Designing a minibinder against Streptomyces chorismate mutase

Our target is chorismate mutase from Streptomyces: MPLDRTLDAQPDITDLRSRIDSIDTEISRLVAERRGHSHRIQRIRLDGGGPRTQLGRENEVIARYTDSLGSAGTALAHLLLTTCRGPLATAPAGTDDGDPEHRA

We start from this minibinder: SIEEGKEFIKFNIKILKKPIDKYKKKGKNAPEELRIEYALAKLALKLAVRRWIRYFREEGVSPEEREKEEKEIYELLSEEMKKVFEEVKNE

Predicted starting complex, target first:
């Protein structure tokens, strides 16, 4: 049973890069999941005739990112929010598997 | 609501004004990292204004009430912020 002492004392750049790659993969998945939930919520509200969006919640997200990351966090939060909800306001992509809008 | 939209845009103007004013004062003489932060702050403002305008339109806010809110907000904007606002408005 070998001892893996060559892998443990100090992380090298390759190991740190691998950890960052894993983190970036997780961030991407979480953003996509967040977008799915956001689209579902907006669709429910539009179908039900209720309020379309809640901007007060968006400011809480923006404040959280700004508090932790400063002005770069503010930009990150806005990009995140835009990515998660922007396309639904113009054209919901998930409702079109082909070209049904033109067929209708 | 109009009040939600007003609080949204005012908050974003408030938190973005300092980074924009700091970097605009230095302008082309700023180090690259500060110029990138300035560009990101302007992008954030563009996205905030775009979201705000779309929110009022999609929520059915009348053109008269929207214009009133825009005038009040306009007085809070620096010159760079006004340029972003006009760019988005003309989309």

Every structure and binding outcome here is a computer prediction, and none has been measured.

Round one changes the binder by N12T+A44N+R51E, which is expected to reduce affinity. Originally, N12 hydrogen-bonds to target N59 and H78, A44 rests against target T74 and A75, and R51 forms a salt bridge with target E58. The variant cannot be placed reliably. Facing that glutamate with another may hurt, but all three sites change together. We keep the starting design.

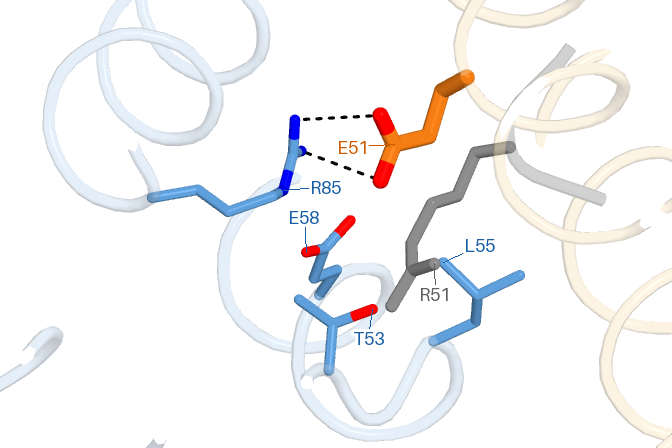
R51E is shown with the old side chain gray, the new one orange, and target T53, L55, E58 and R85 blue. Here and below, any dashes link polar atoms that lie close in one sampled model; the text counts only contacts that most of the models share.

Round two tries R51Q alone, and this is expected to enhance affinity. Arginine, on the binder's second helix, pairs with target E58 but also sits near the positive R85. Glutamine gives up the salt bridge and the contact with target T53, stays against L55, and hydrogen-bonds to both E58 and R85. A neutral amide plausibly suits these oppositely charged neighbours. We carry Q51 forward.

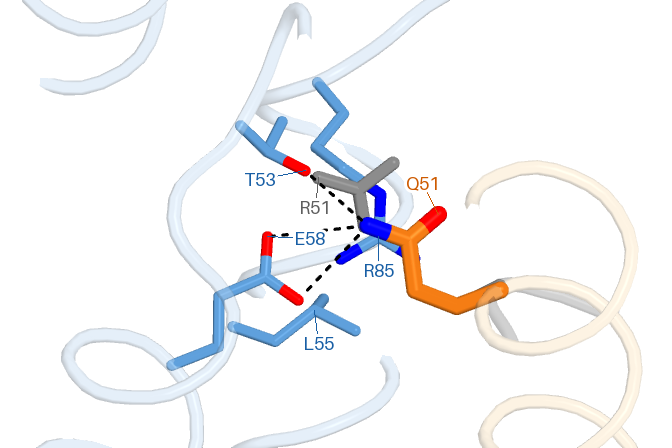
R51Q appears beside target T53, L55, E58 and R85.

In round three, L16Y+E58R is expected to reduce affinity sharply. Binder L16 lies against target T74, and the binder's own E58 forms a salt bridge with target R52. No dependable complex emerges afterward. Charge reversal could turn attraction into repulsion, and tyrosine could crowd T74. Neither change stays.

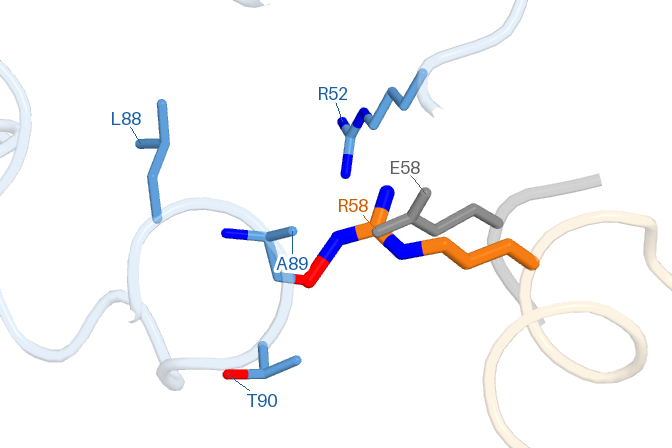
Binder E58R is shown with target R52, L88, A89 and T90.

Round four brings F11S+Q51E+Y55E, with a large expected reduction in affinity. Binder F11 covers target N59, I62 and A63, while Q51 and Y55 both touch target L55. The new arrangement is uncertain, but removing two aromatic rings and adding acid near target E58 are plausible costs. We discard the set.

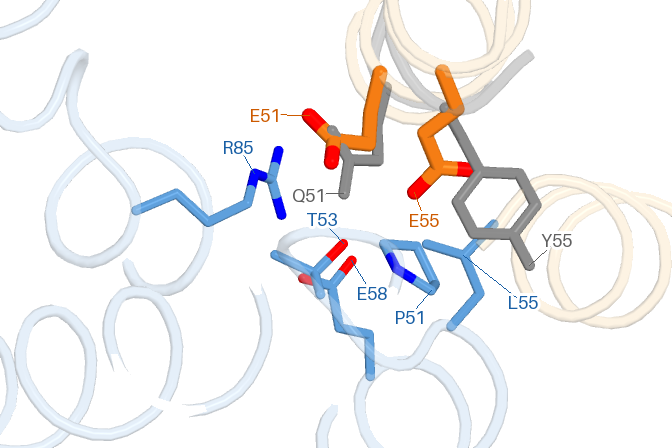
Q51E+Y55E is laid onto the earlier pose, near target T53, L55, E58 and R85.

For round five we have E4F+N12H+I15W+A44M, expected to reduce affinity greatly. Binder E4 hydrogen-bonds to the backbone of target L55 and G56, which a phenylalanine side chain cannot do. The other changes add bulk near target N59, T74 and A75. Without a trustworthy structure, crowding is only a guess, and we keep none of them.

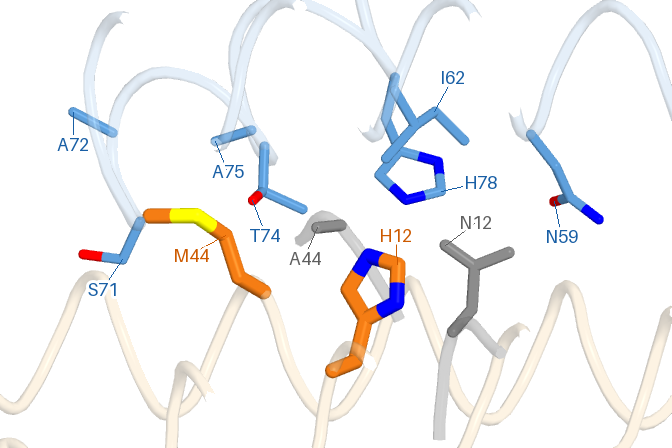
A44M+N12H is drawn with target N59, T74, A75 and H78.

Round six, I2V+F8Y, is expected to enhance affinity and becomes the best design so far. Both sit on the binder's first helix. Position 2 has no lasting target contact either way, and tyrosine 8 lies against target L55 and N59 just as phenylalanine does. Its hydroxyl may suit a partly polar surface, but no new hydrogen bond appears, so the contacts leave the gain unexplained.

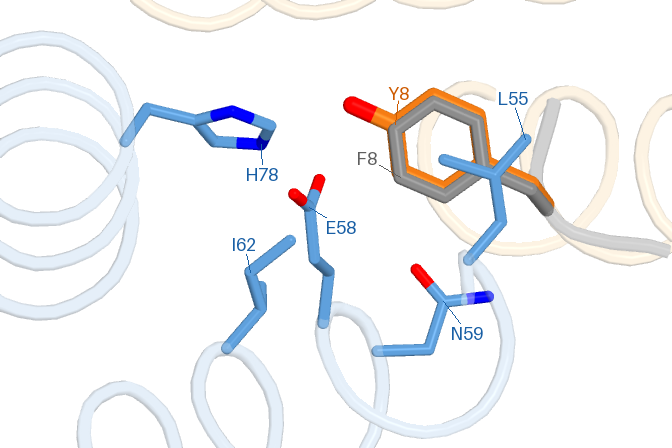
F8Y is shown among target L55, E58, N59, I62 and H78.

With L40F+L47M+E70Y in round seven, we expect enhanced affinity. On the second helix, L40 touches only target A75, whereas phenylalanine also reaches S71 and A72. Flexible M47 keeps leucine's contacts with target H78 and L79 and adds A75. Binder position 70 stays off the interface. Broader packing may outweigh losses elsewhere, including binder E37's hydrogen bond to target S71, though no single change can take the credit. All three go forward.

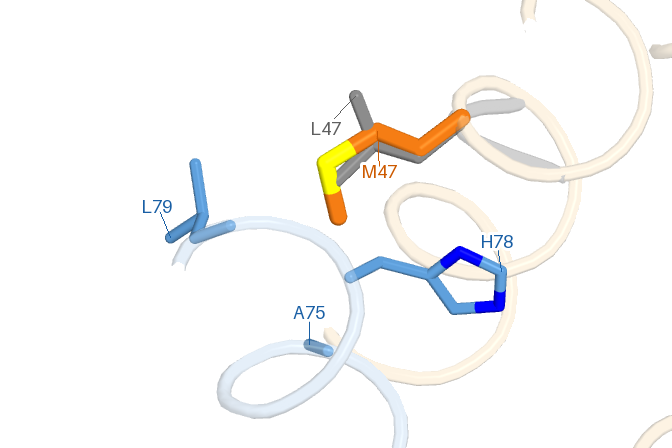
L47M appears by target A75, H78 and L79, with the old binder laid onto the new pose.

Round eight, E3K+K25E, is expected to leave affinity about the same. Neither first-helix position holds a contact with the target before or after its charge is reversed, which fits that result. The best design so far stands.

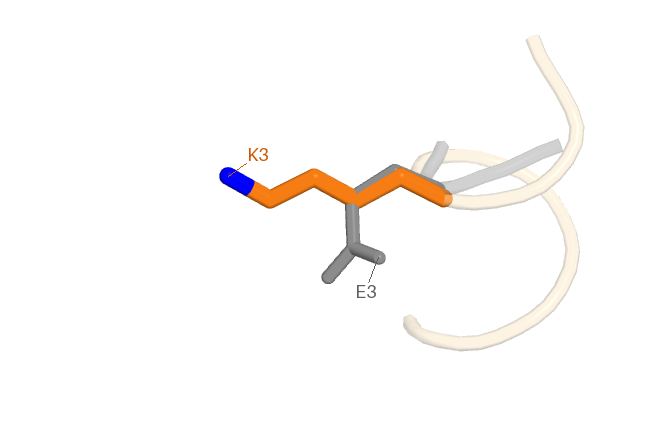
E3K is shown with no target residue near enough to draw.

Round nine tests M47F+G60W, and the expectation is reduced affinity. Phenylalanine keeps target H78 and L79 but trades A75 for T82, while binder F40 slips off target S71. Tryptophan, in a binder loop, reaches target D99. Perhaps the rigid ring fits less well than methionine, or the loop needs glycine's flexibility. Despite the new contacts, we leave both behind.

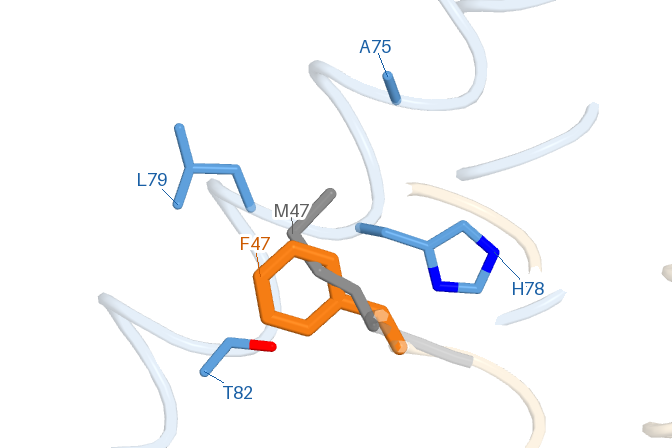
M47F is drawn beside target A75, H78, L79 and T82.

In round ten, Y8E+F40E+L76D+V84A is expected to reduce affinity steeply. Acids replace the rings covering target L55 and N59 at one site and S71, A72 and A75 at another, and the binder finds no convincing placement. Binder L76 and V84 lie outside the interface, so changing them might instead disturb the fold. The set is dropped.

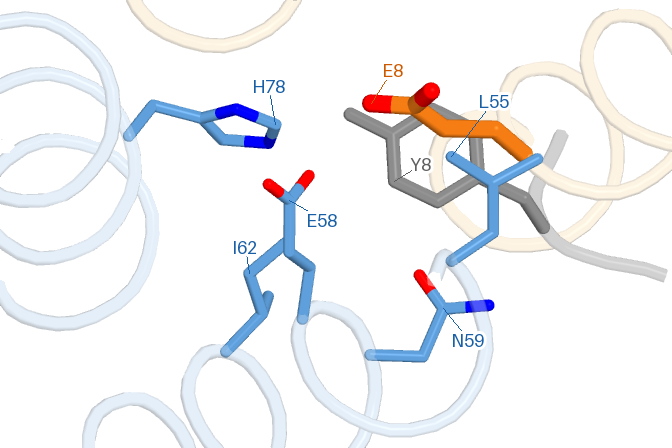
Y8E is shown near target L55, E58, N59, I62 and H78.

Round eleven pairs F11S+N12I, for a large expected loss of affinity. Serine is too small to replace the ring over target N59, I62 and A63, and isoleucine cannot reproduce asparagine's hydrogen bonds to target N59 and H78. Either could matter, since the resulting complex is uncertain. We retain F11 and N12.

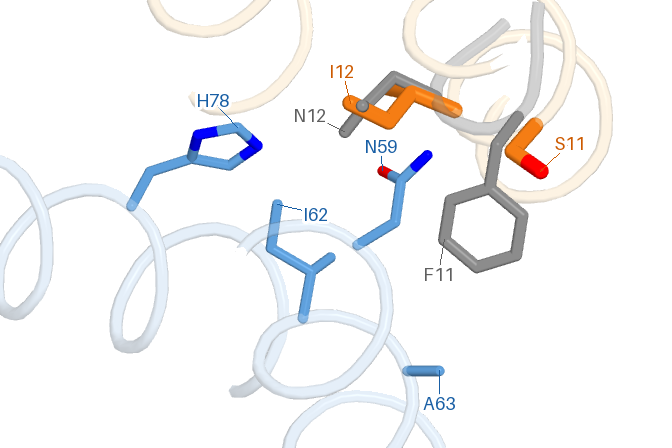
N12I+F11S appears with target N59, I62, A63 and H78.

Round twelve combines E3K+K25E+A39E+E79D and is expected to enhance affinity, so we adopt all four. None makes a persistent target contact, old or new, but binder E37 regains its hydrogen bond to target S71. Because E3K+K25E alone makes little difference, A39E or E79D probably contributes indirectly, perhaps together with that pair.

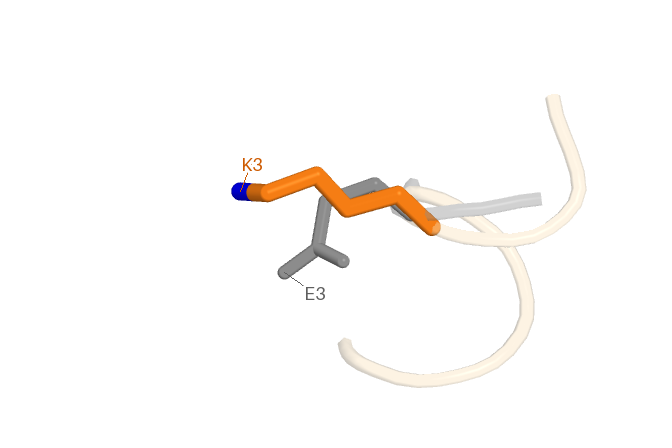
E3K is pictured without any target residue in drawing range.

Next, round thirteen makes E7S+E37A+Q51I, which is expected to reduce affinity severely. Binder E7 only grazes target N59, but E37 hydrogen-bonds to target S71, and Q51 to target E58 and R85. Nonpolar side chains cannot supply those bonds. That is a likely cost, though we have no reliable structure to check. We set these changes aside.

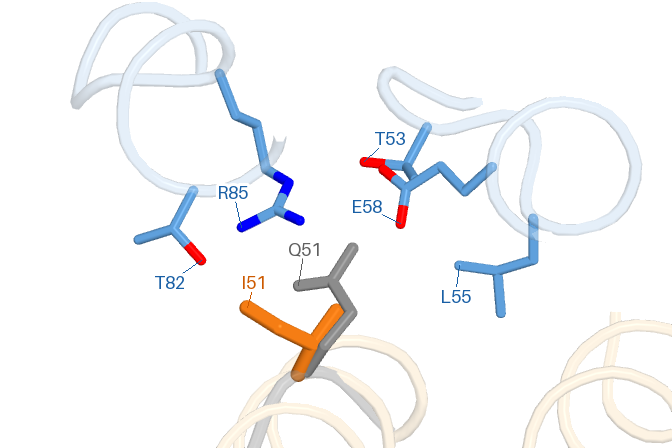
Q51I is overlaid on the earlier pose, with target T53, L55, E58, T82 and R85.

Round fourteen is the single change A48Q, and expected affinity falls a long way. Both side chains merely brush target H78. Elsewhere, binder F11 loses target I62 and binder Q51 stops packing against target R85, although binder L43 gains target A75. The longer side chain may be nudging the helices out of position. Alanine stays.

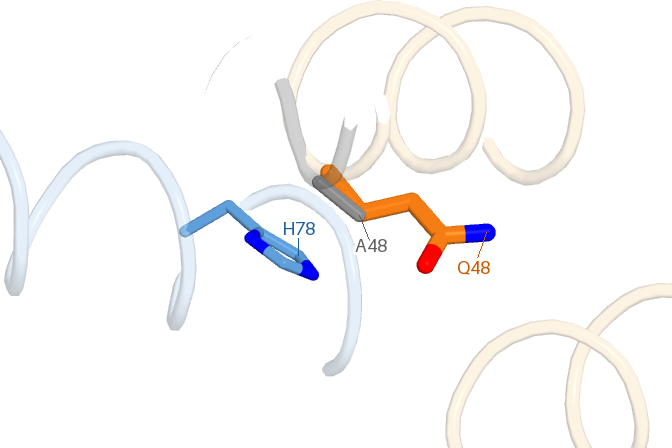
A48Q is shown next to target H78.

In round fifteen, E37N+R54A+Y55I is expected to reduce affinity substantially. The shorter N37 loses the hydrogen bonds to target S71, I55 keeps target L55 but loses T53, and binder Q51 lets go of target L55 and E58. R54A removes a positive charge near target R52 and R85, but any relief seems outweighed. We pass on all three.

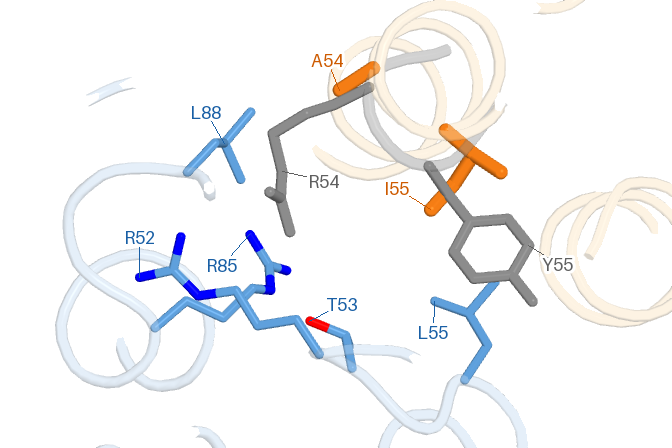
R54A+Y55I is drawn among target R52, T53, L55, R85 and L88.

Round sixteen tries E37T+A41Q, with much lower affinity expected. Threonine may be too short for glutamate's bonds to target S71, while glutamine adds bulk where binder A41 just skims that serine. The variant's placement is too uncertain to separate these ideas, and we keep neither change.

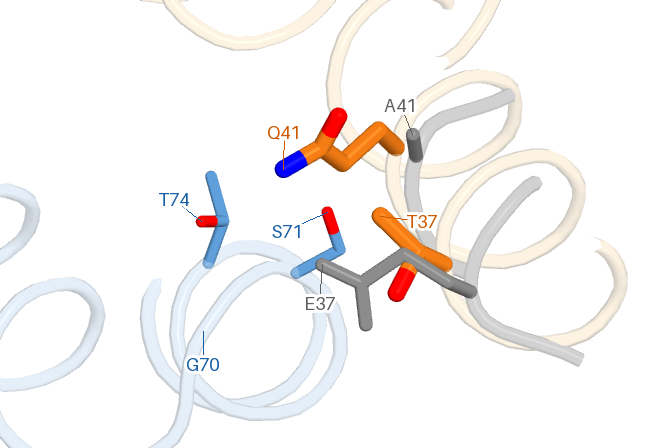
E37T+A41Q is laid onto the earlier pose, beside target G70, S71 and T74.

The overall best design comes from round twelve and is expected to have far higher affinity than the start. It carries I2V+E3K+F8Y+K25E+A39E+L40F+L47M+R51Q+E70Y+E79D, giving this sequence: SVKEGKEYIKFNIKILKKPIDKYKEKGKNAPEELRIEYEFAKLALKMAVRQWIRYFREEGVSPEEREKEYKEIYELLSDEMKKVFEEVKNE

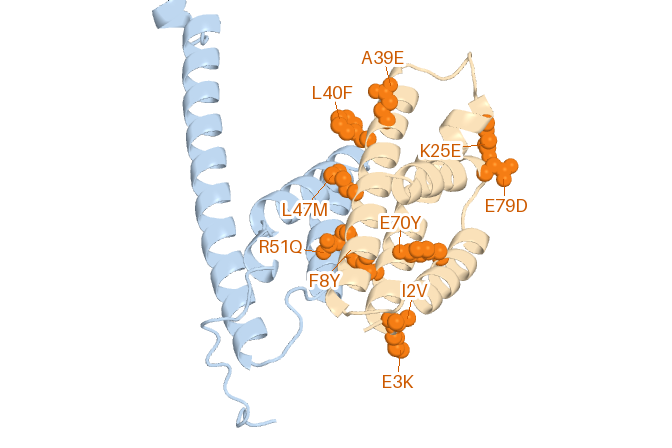
The final complex shows the target pale blue and the binder pale orange, with side chains that differ from the start as orange spheres.

So what does this target want? The predictions favor broad packing from the binder's first two helices: aromatic Y8, F11 and Y55 over the target stretch from T53 to A63, and L16, F40 and flexible M47 along the target helix from S71 to L79. They also favor well-placed polar partners, with binder E4 at the backbone of target L55 and G56, N12 at target N59 and H78, E37 at target S71, and binder E58 at target R52. Between target E58 and R85, they prefer neutral Q51 to arginine.

The predictions favor keeping binder position 48 small, and less certainly 41 and 44. They argue against replacing interface rings with acids or small polar residues, and against stripping out hydrogen-bonding side chains, though those warnings rest on changes made in combination.